The binder covers a patch of loops and short stretches of strand on a RICIN domain-containing protein from Saccharothrix, a surface rich in aromatic rings and prolines.

Target sequence: MAGRLMRIAWVGVLVASALMGGAGAGSAEVVPGQVVFENAGSDERCLDVASYATGTSATLYGCYGGVSQTWVREENGSISNLGSGRTMCLDVSSYADYTPVVLYPCYNTASQQWTVTTGNKVRNVGGGGGICLDVQFYTDYTPALIFPCQVTQSQVWPPW

Starting minibinder, 90 residues: MSEKQKEFVHKYLSPEGQKLFEKLLKKAEEYQKADPDLPPTYSDAVLTMAILGIAAMVARGDADDEKLKEFLESLIDSIEKRLEEVKKKQ

Co-folded model of the target and the binder:
């Protein structure tokens, strides 16, 4: 009994010790609506944040599977950041072209509501349904922004 | 550039990085003038994007001089490529 629990705990201890080695896959539950937004125009870059402070710009960054790049599509239409404890949401301060997409406390405002289309575009609801999550460049630290929805790879965010 | 933006650039960029930042803005203006589909605010948007990218690099602890220069160079290269594409269509 202790030996079997020790072997499971050994796998669990390996999961704790080997959280750096990846042995404990599946021990953490996936949050409903959890998603990573990879940019289709980029070379394996994902929507990311470098901090969780209010006003932090969301940017492209190499996809590494961490919580700073893990988002939750909440039932109210907001997109919260898992690394923030789901307390910070994607937001815009205006609906003008090139407005940066930033983290802001989740207040369930129209500016924080997004729909993901069948074409994997991330559309801002408060903008009246023609404004999409976009990038102008494909390098790490490129800020995400909003721009009129159009047929372009920079606006396509295949989830995983 | 606002005074705060100038202060930010001087704080985080070496003299060489500052020259790259100036080059980026000049290329963005050139591209804006060459492409009739771009709005008159395009170069201001590039300025904002560069400031925000540098701020994100600082926040991550990834803002040494070489990485900052590489970031600025990659933006310049991207704009130059787009400018070449516009010129080929003319």
């Amino acid at each position: 009994m202790a030996g079997r629990l020790m072997r499971i705990a050994w796998v669990g201890v390996l999961v704790a010790s080997a959280l750096m080695g990846g042995a404990g896959a599946g021990s953490a539950e996936v949050v409903p609506g959890q998603v990573v937004f990879e940019n289709a125009g980029s070379d394996e870059r994902c929507l990311d944040v470098a901090s969780y402070a209010t006003g932090t710009s969301a940017t492209l960054y190499g996809c590494y599977g961490g919580v700073s790049q893990t988002w939750v599509r909440e039932e109210n239409g907001s997109i919260s950041n898992l690394g923030s404890g789901r307390t910070m949401c994607l937001d815009v301060s205006s609906y003008a072209d090139y407005t940066p997409v930033v983290l802001y406390p989740c207040y369930n405002t129209a500016s924080q509501q997004w729909t993901v289309t069948t074409g994997n575009k991330v559309r801002n609801v408060g903008g009246g349904g023609g404004i999409c999550l976009d990038v102008q460049f494909y390098t790490d630290y490129t800020p995400a922004l909003i721009f009129p929805c159009q047929v372009t790879q920079s606006q396509v965010w295949p989830p995983w | 550039m606002s005074e705060k933006q100038k202060e930010f650039v001087h704080k985080y960029l070496s003299p060489e990085g500052q020259k790259l930042f100036e080059k980026l803005l000049k290329k963005a203006e050139e591209y804006q003038k060459a492409d009739p589909d771009l709005p008159p605010t395009y170069s201001d948007a590039v300025l904002t994007m560069a400031i925000l990218g540098i701020a994100a690099m600082v926040a991550r602890g990834d803002a040494d001089d070489e990485k900052l220069k590489e970031f600025l160079e990659s933006l310049i290269d991207s704009i130059e490529k787009r400018l070449e594409e516009v010129k080929k269509k003319q």

The binder's third helix runs across this patch, from the target's Tyr98 past Pro100 and Pro143 to Tyr141 and Asp48. Its fourth helix lies alongside, mainly against the target's Phe137. All structures and outcomes here come from computation, with nothing measured by experiment. Each step edits the reference, the best design so far, which at first is the starting sequence.

## Step 1: S78L

The binder's Ser78, in helix 4, rests against the target's Phe137. The sequence containing S78L is predicted to bind more loosely than the reference and is set aside. No reliable pose emerges, but leucine may be too bulky here.

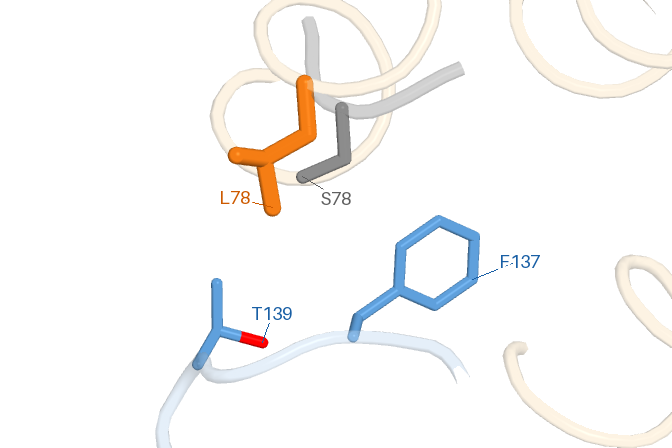
S78L beside the target's Phe137 and Thr139, with the old side chain gray, the new one orange and target residues blue. These views use one predicted model apiece and draw its polar contacts as dashes; some don't hold up in repeat predictions, and the text doesn't count them.

## Step 2: L52I

Leu52, in the binder's third helix, touches the target's Ser57, Pro100 and Pro143. For L52I, the prediction is essentially no change from the reference, which stays. Isoleucine meets the same partners, suggesting that either branched shape fits.

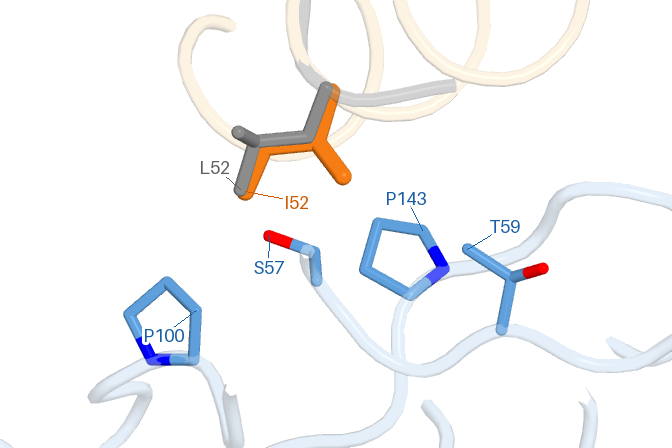
L52I among the target's Ser57, Thr59, Pro100 and Pro143.

## Step 3: R60L

Arg60, in binder helix 3, forms a salt bridge with the target's Asp48, hydrogen-bonds to its Tyr141 and Val49 backbone, and lies against its Ala50, Tyr61 and Tyr141. Relative to the reference, R60L is expected to bind far worse and is dropped. The variant cannot be placed confidently. Leucine has neither charge nor side-chain hydrogen-bond donors, which probably explains the loss.

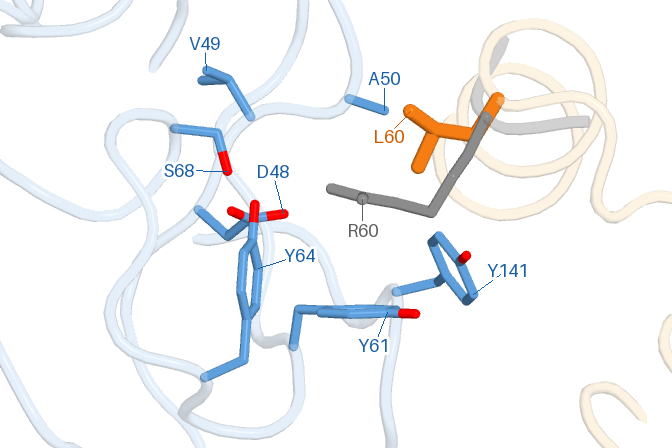
R60L laid onto the earlier pose, near the target's Asp48, Val49, Tyr61 and Tyr141.

## Step 4: T41D

Thr41, early in binder helix 3, only grazes the target's Tyr98. The T41D variant is predicted to engage the target less strongly than the reference and is discarded. Its pose is uncertain; a carboxylate may be poorly suited to lying beside an aromatic ring.

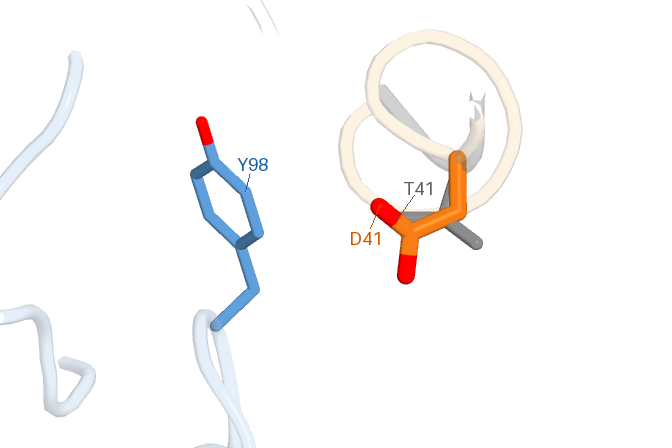
T41D beside the target's Tyr98.

## Step 5: P39V

Pro39, in the binder loop before helix 3, leans on the target's Tyr98. Following P39V, modelled binding is about unchanged, and the reference stands. Valine keeps the contact, plausibly because it is similarly compact and nonpolar.

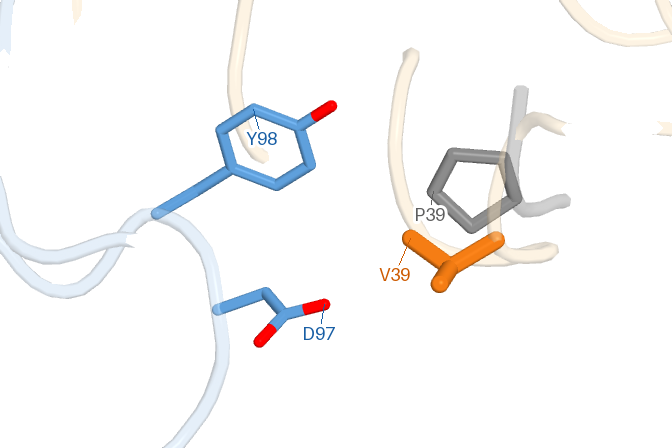
P39V near the target's Asp97 and Tyr98.

## Step 6: Y42F

Tyr42, in binder helix 3, also meets the target's Tyr98. The sequence containing Y42F is predicted to bind more tightly and becomes the reference. Phenylalanine has the same partner, so the contacts leave the benefit of removing the hydroxyl unexplained.

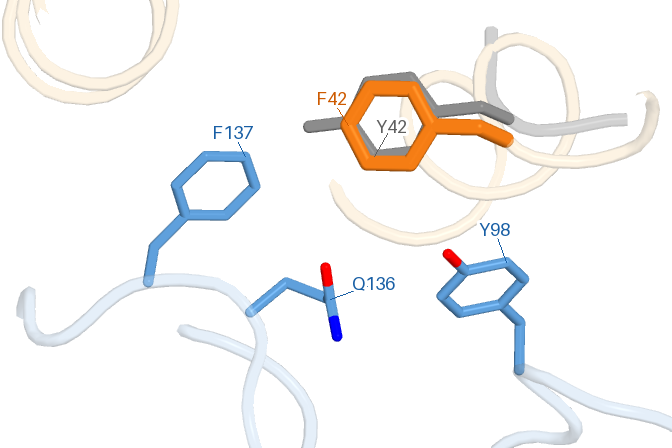
Y42F with the target's Tyr98, Gln136 and Phe137.

## Step 7: G17L

Gly17, in binder helix 2, makes no consistent contact with the target. For G17L, computed binding roughly matches the reference, so glycine stays. Leucine finds no steady partner either, as suits a position away from the interface.

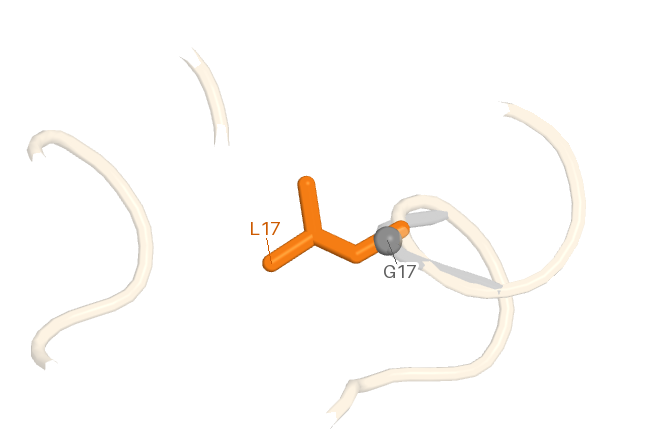
G17L, with no target residue close enough to draw.

## Step 8: M49I

Met49, midway along binder helix 3, sits among the target's Gln136, Phe137, Pro143 and Leu145. Relative to the reference, M49I is expected to bind far better, and it is carried forward. Isoleucine keeps these partners, although the binder's Phe42 and Arg82 lose their packing against the target's Tyr98 and Phe137, respectively. A stiffer, β-branched side chain may fill this largely nonpolar site while giving up less freedom of motion.

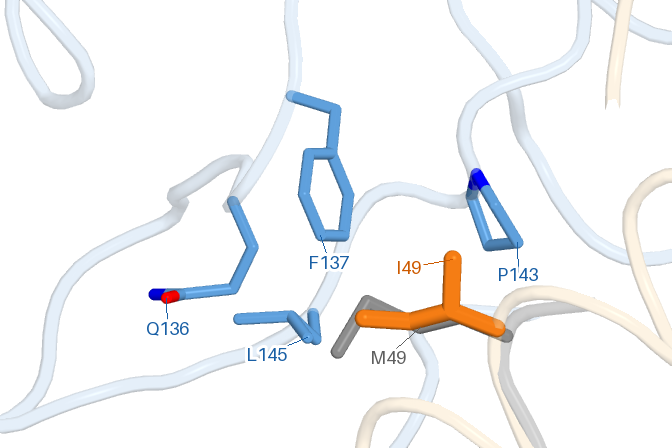
M49I among the target's Gln136, Phe137, Pro143 and Leu145.

## Step 9: F42V

The binder's Phe42 now only brushes the target's Tyr98 and Gln136. The F42V variant is predicted to engage the target far less strongly than the reference and is dropped. It yields no dependable pose. Such light contacts do not explain the loss, though the ring's bulk may support this edge of the interface.

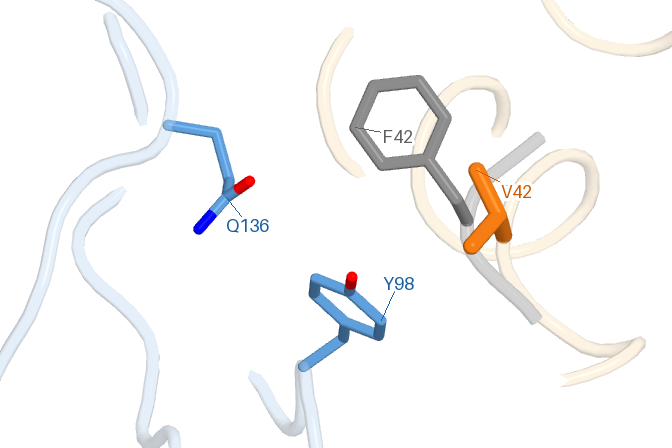
F42V near the target's Tyr98 and Gln136.

## Step 10: M57A

Met57, in binder helix 3, lies against the target's Tyr141. Following M57A, the complex shows improved predicted binding, and this variant becomes the reference. Alanine still reaches that ring, and the binder's Phe42 regains its packing with the target's Tyr98. Trimming the side chain may let the helix settle better.

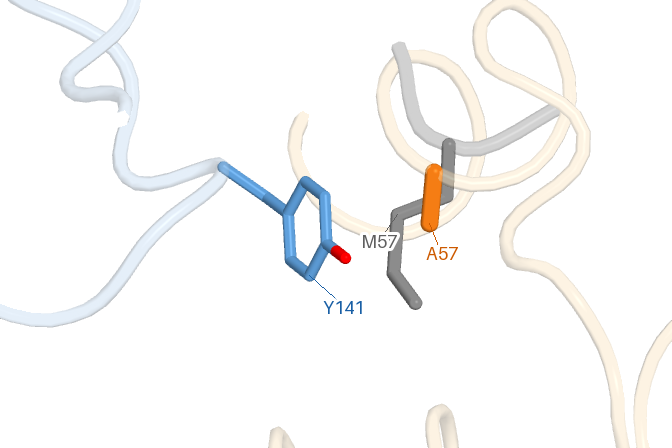
M57A beside the target's Tyr141.

## Step 11: L38W

Leu38, in the binder loop before helix 3, has only glancing contact with the target's Tyr98. The sequence containing L38W is predicted to bind far more loosely than the reference and is discarded. Tryptophan reaches the target's Phe147, but the binder's Phe42 loses its hold on the target's Tyr98. The large indole may gain its contact by displacing its neighbours.

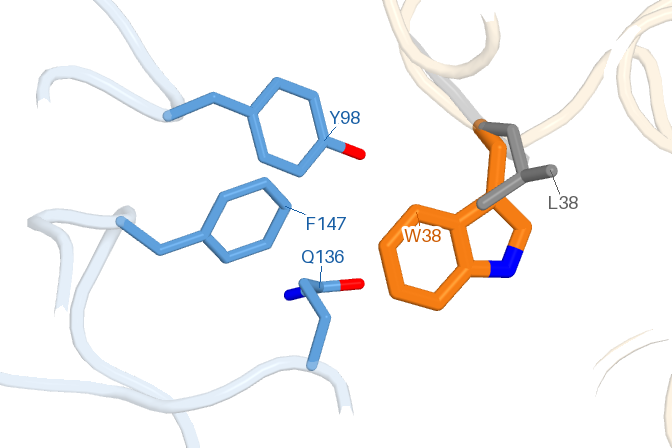
L38W with the target's Tyr98, Gln136 and Phe147.

## Step 12: L75N

Leu75, in binder helix 4, presses against the target's Phe137. For L75N, the prediction is a large regression from the reference, so leucine stays. No trustworthy pose results. A polar amide probably makes a poor replacement for hydrocarbon against the phenyl ring.

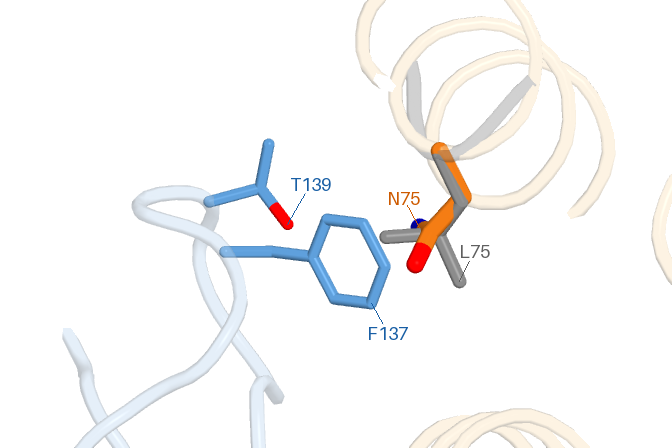
L75N laid onto the earlier pose, near the target's Phe137 and Thr139.

## Step 13: S78A

The binder's Ser78 still touches the target's Phe137. Relative to the reference, S78A is expected to bind about the same and is not adopted. Alanine keeps the contact, while the binder's Arg82 trades a hydrogen bond with the target's Gln136 for packing against its Phe137. Taken with S78L, this suggests that small size matters more than the hydroxyl.

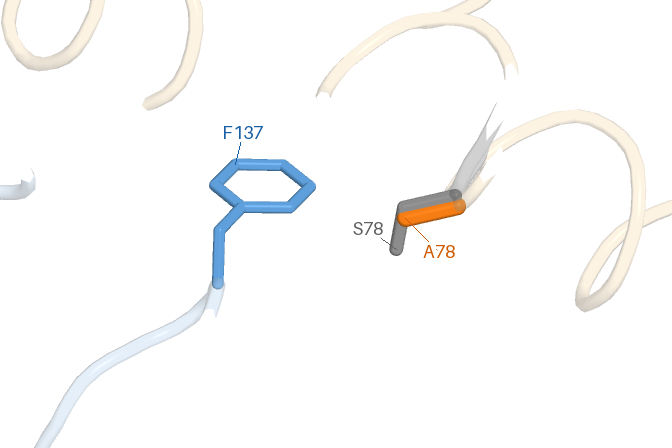
S78A beside the target's Phe137.

## Step 14: P39I

The binder's Pro39 now contacts both Tyr98 and Phe147 of the target. The P39I variant is predicted to engage the target less strongly than the reference and is set aside. Isoleucine touches the target's Asp97 and Tyr98 but misses Phe147. Larger than the valine tolerated earlier, it may shift the loop.

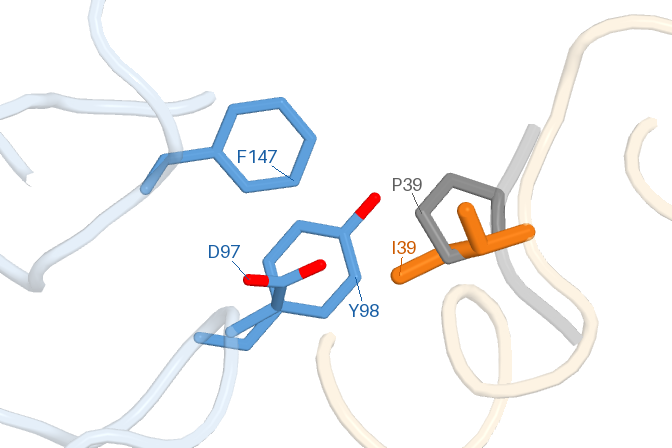
P39I near the target's Asp97, Tyr98 and Phe147.

## Step 15: F42Y

This edit restores the hydroxyl to the binder's Phe42, which rests on the target's Tyr98. Following F42Y, modelled binding is about unchanged, and the reference keeps phenylalanine. Tyrosine only skims the target's Tyr98, Gln136 and Phe137, and the binder's Arg82 makes the same trade as in step 13. Phenylalanine's earlier advantage apparently depends on the surrounding sequence, which now includes M49I and M57A.

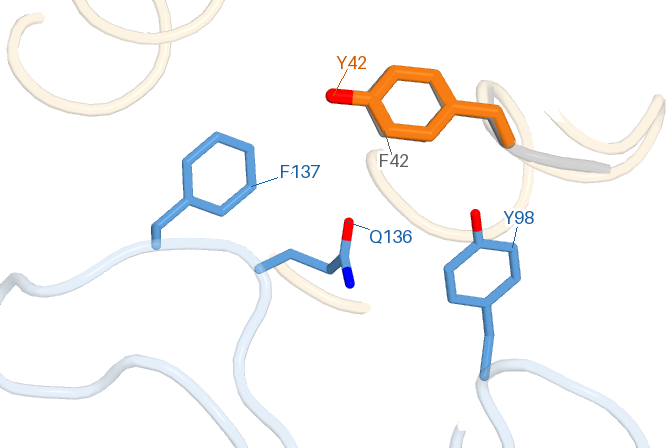
F42Y, with the old binder laid onto the new pose, near the target's Tyr98, Gln136 and Phe137.

## Step 16: L52A

The binder's Leu52 spans the target's Ser57, Pro100 and Pro143. The sequence containing L52A is predicted to bind far more loosely than the reference and is dropped. Of those partners, alanine reaches only Pro143. Since isoleucine is tolerated, this site seems to need nonpolar volume more than one exact shape.

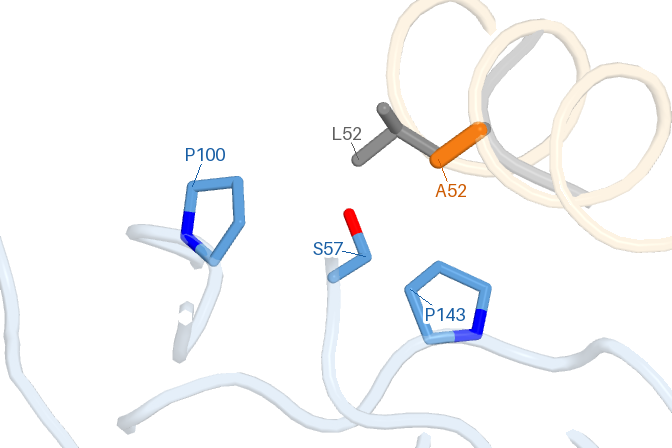
L52A among the target's Ser57, Pro100 and Pro143.

## Step 17: P39Y

An aromatic residue replaces the binder's Pro39, which sits against the target's Tyr98 and Phe147. For P39Y, the prediction is a regression from the reference, so proline stays. Tyrosine keeps both partners and adds the target's Asp97. As with isoleucine, extra bulk near that aspartate may disturb the loop's fit.

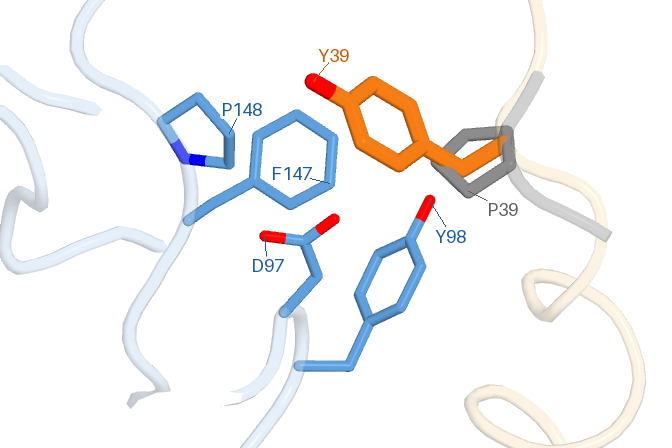
P39Y with the target's Asp97, Tyr98, Phe147 and Pro148.

## The resulting design

The best design carries Y42F, M49I and M57A. It is predicted to bind far better than the start, with a confidently modelled interface.

Final sequence: MSEKQKEFVHKYLSPEGQKLFEKLLKKAEEYQKADPDLPPTFSDAVLTIAILGIAAAVARGDADDEKLKEFLESLIDSIEKRLEEVKKKQ

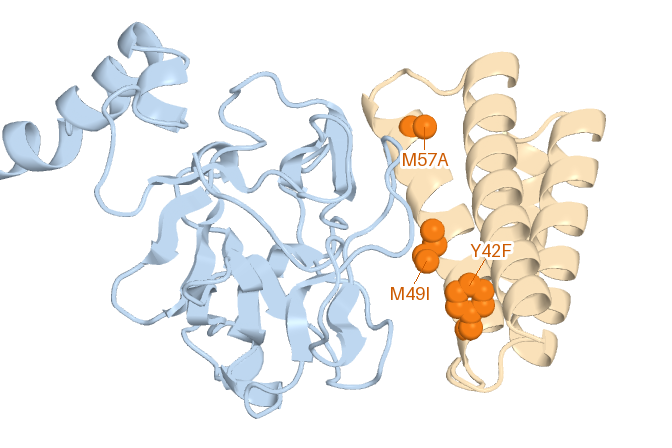
The whole final complex, with the target pale blue, the binder pale orange and side chains that differ from the start as orange spheres.

The predictions favor a nonpolar center on binder helix 3: isoleucine at 49 against the target's Phe137, Pro143 and Leu145, and leucine or isoleucine at 52 over its prolines. At one end, they favor the binder's Arg60 paired with the target's Asp48, and a small alanine at binder position 57 beside the target's Tyr141. At the other, they favor an aromatic ring at binder position 42 and a compact residue, such as proline, at 39. On helix 4, the target's Phe137 is best met by leucine at 75 and serine or alanine at 78.

In the binder, the predictions argue against added bulk at 38, 39 and 78, aspartate at 41, a polar amide at 75, shrinking 42 or 52, and giving up the charge and hydrogen bonding of Arg60.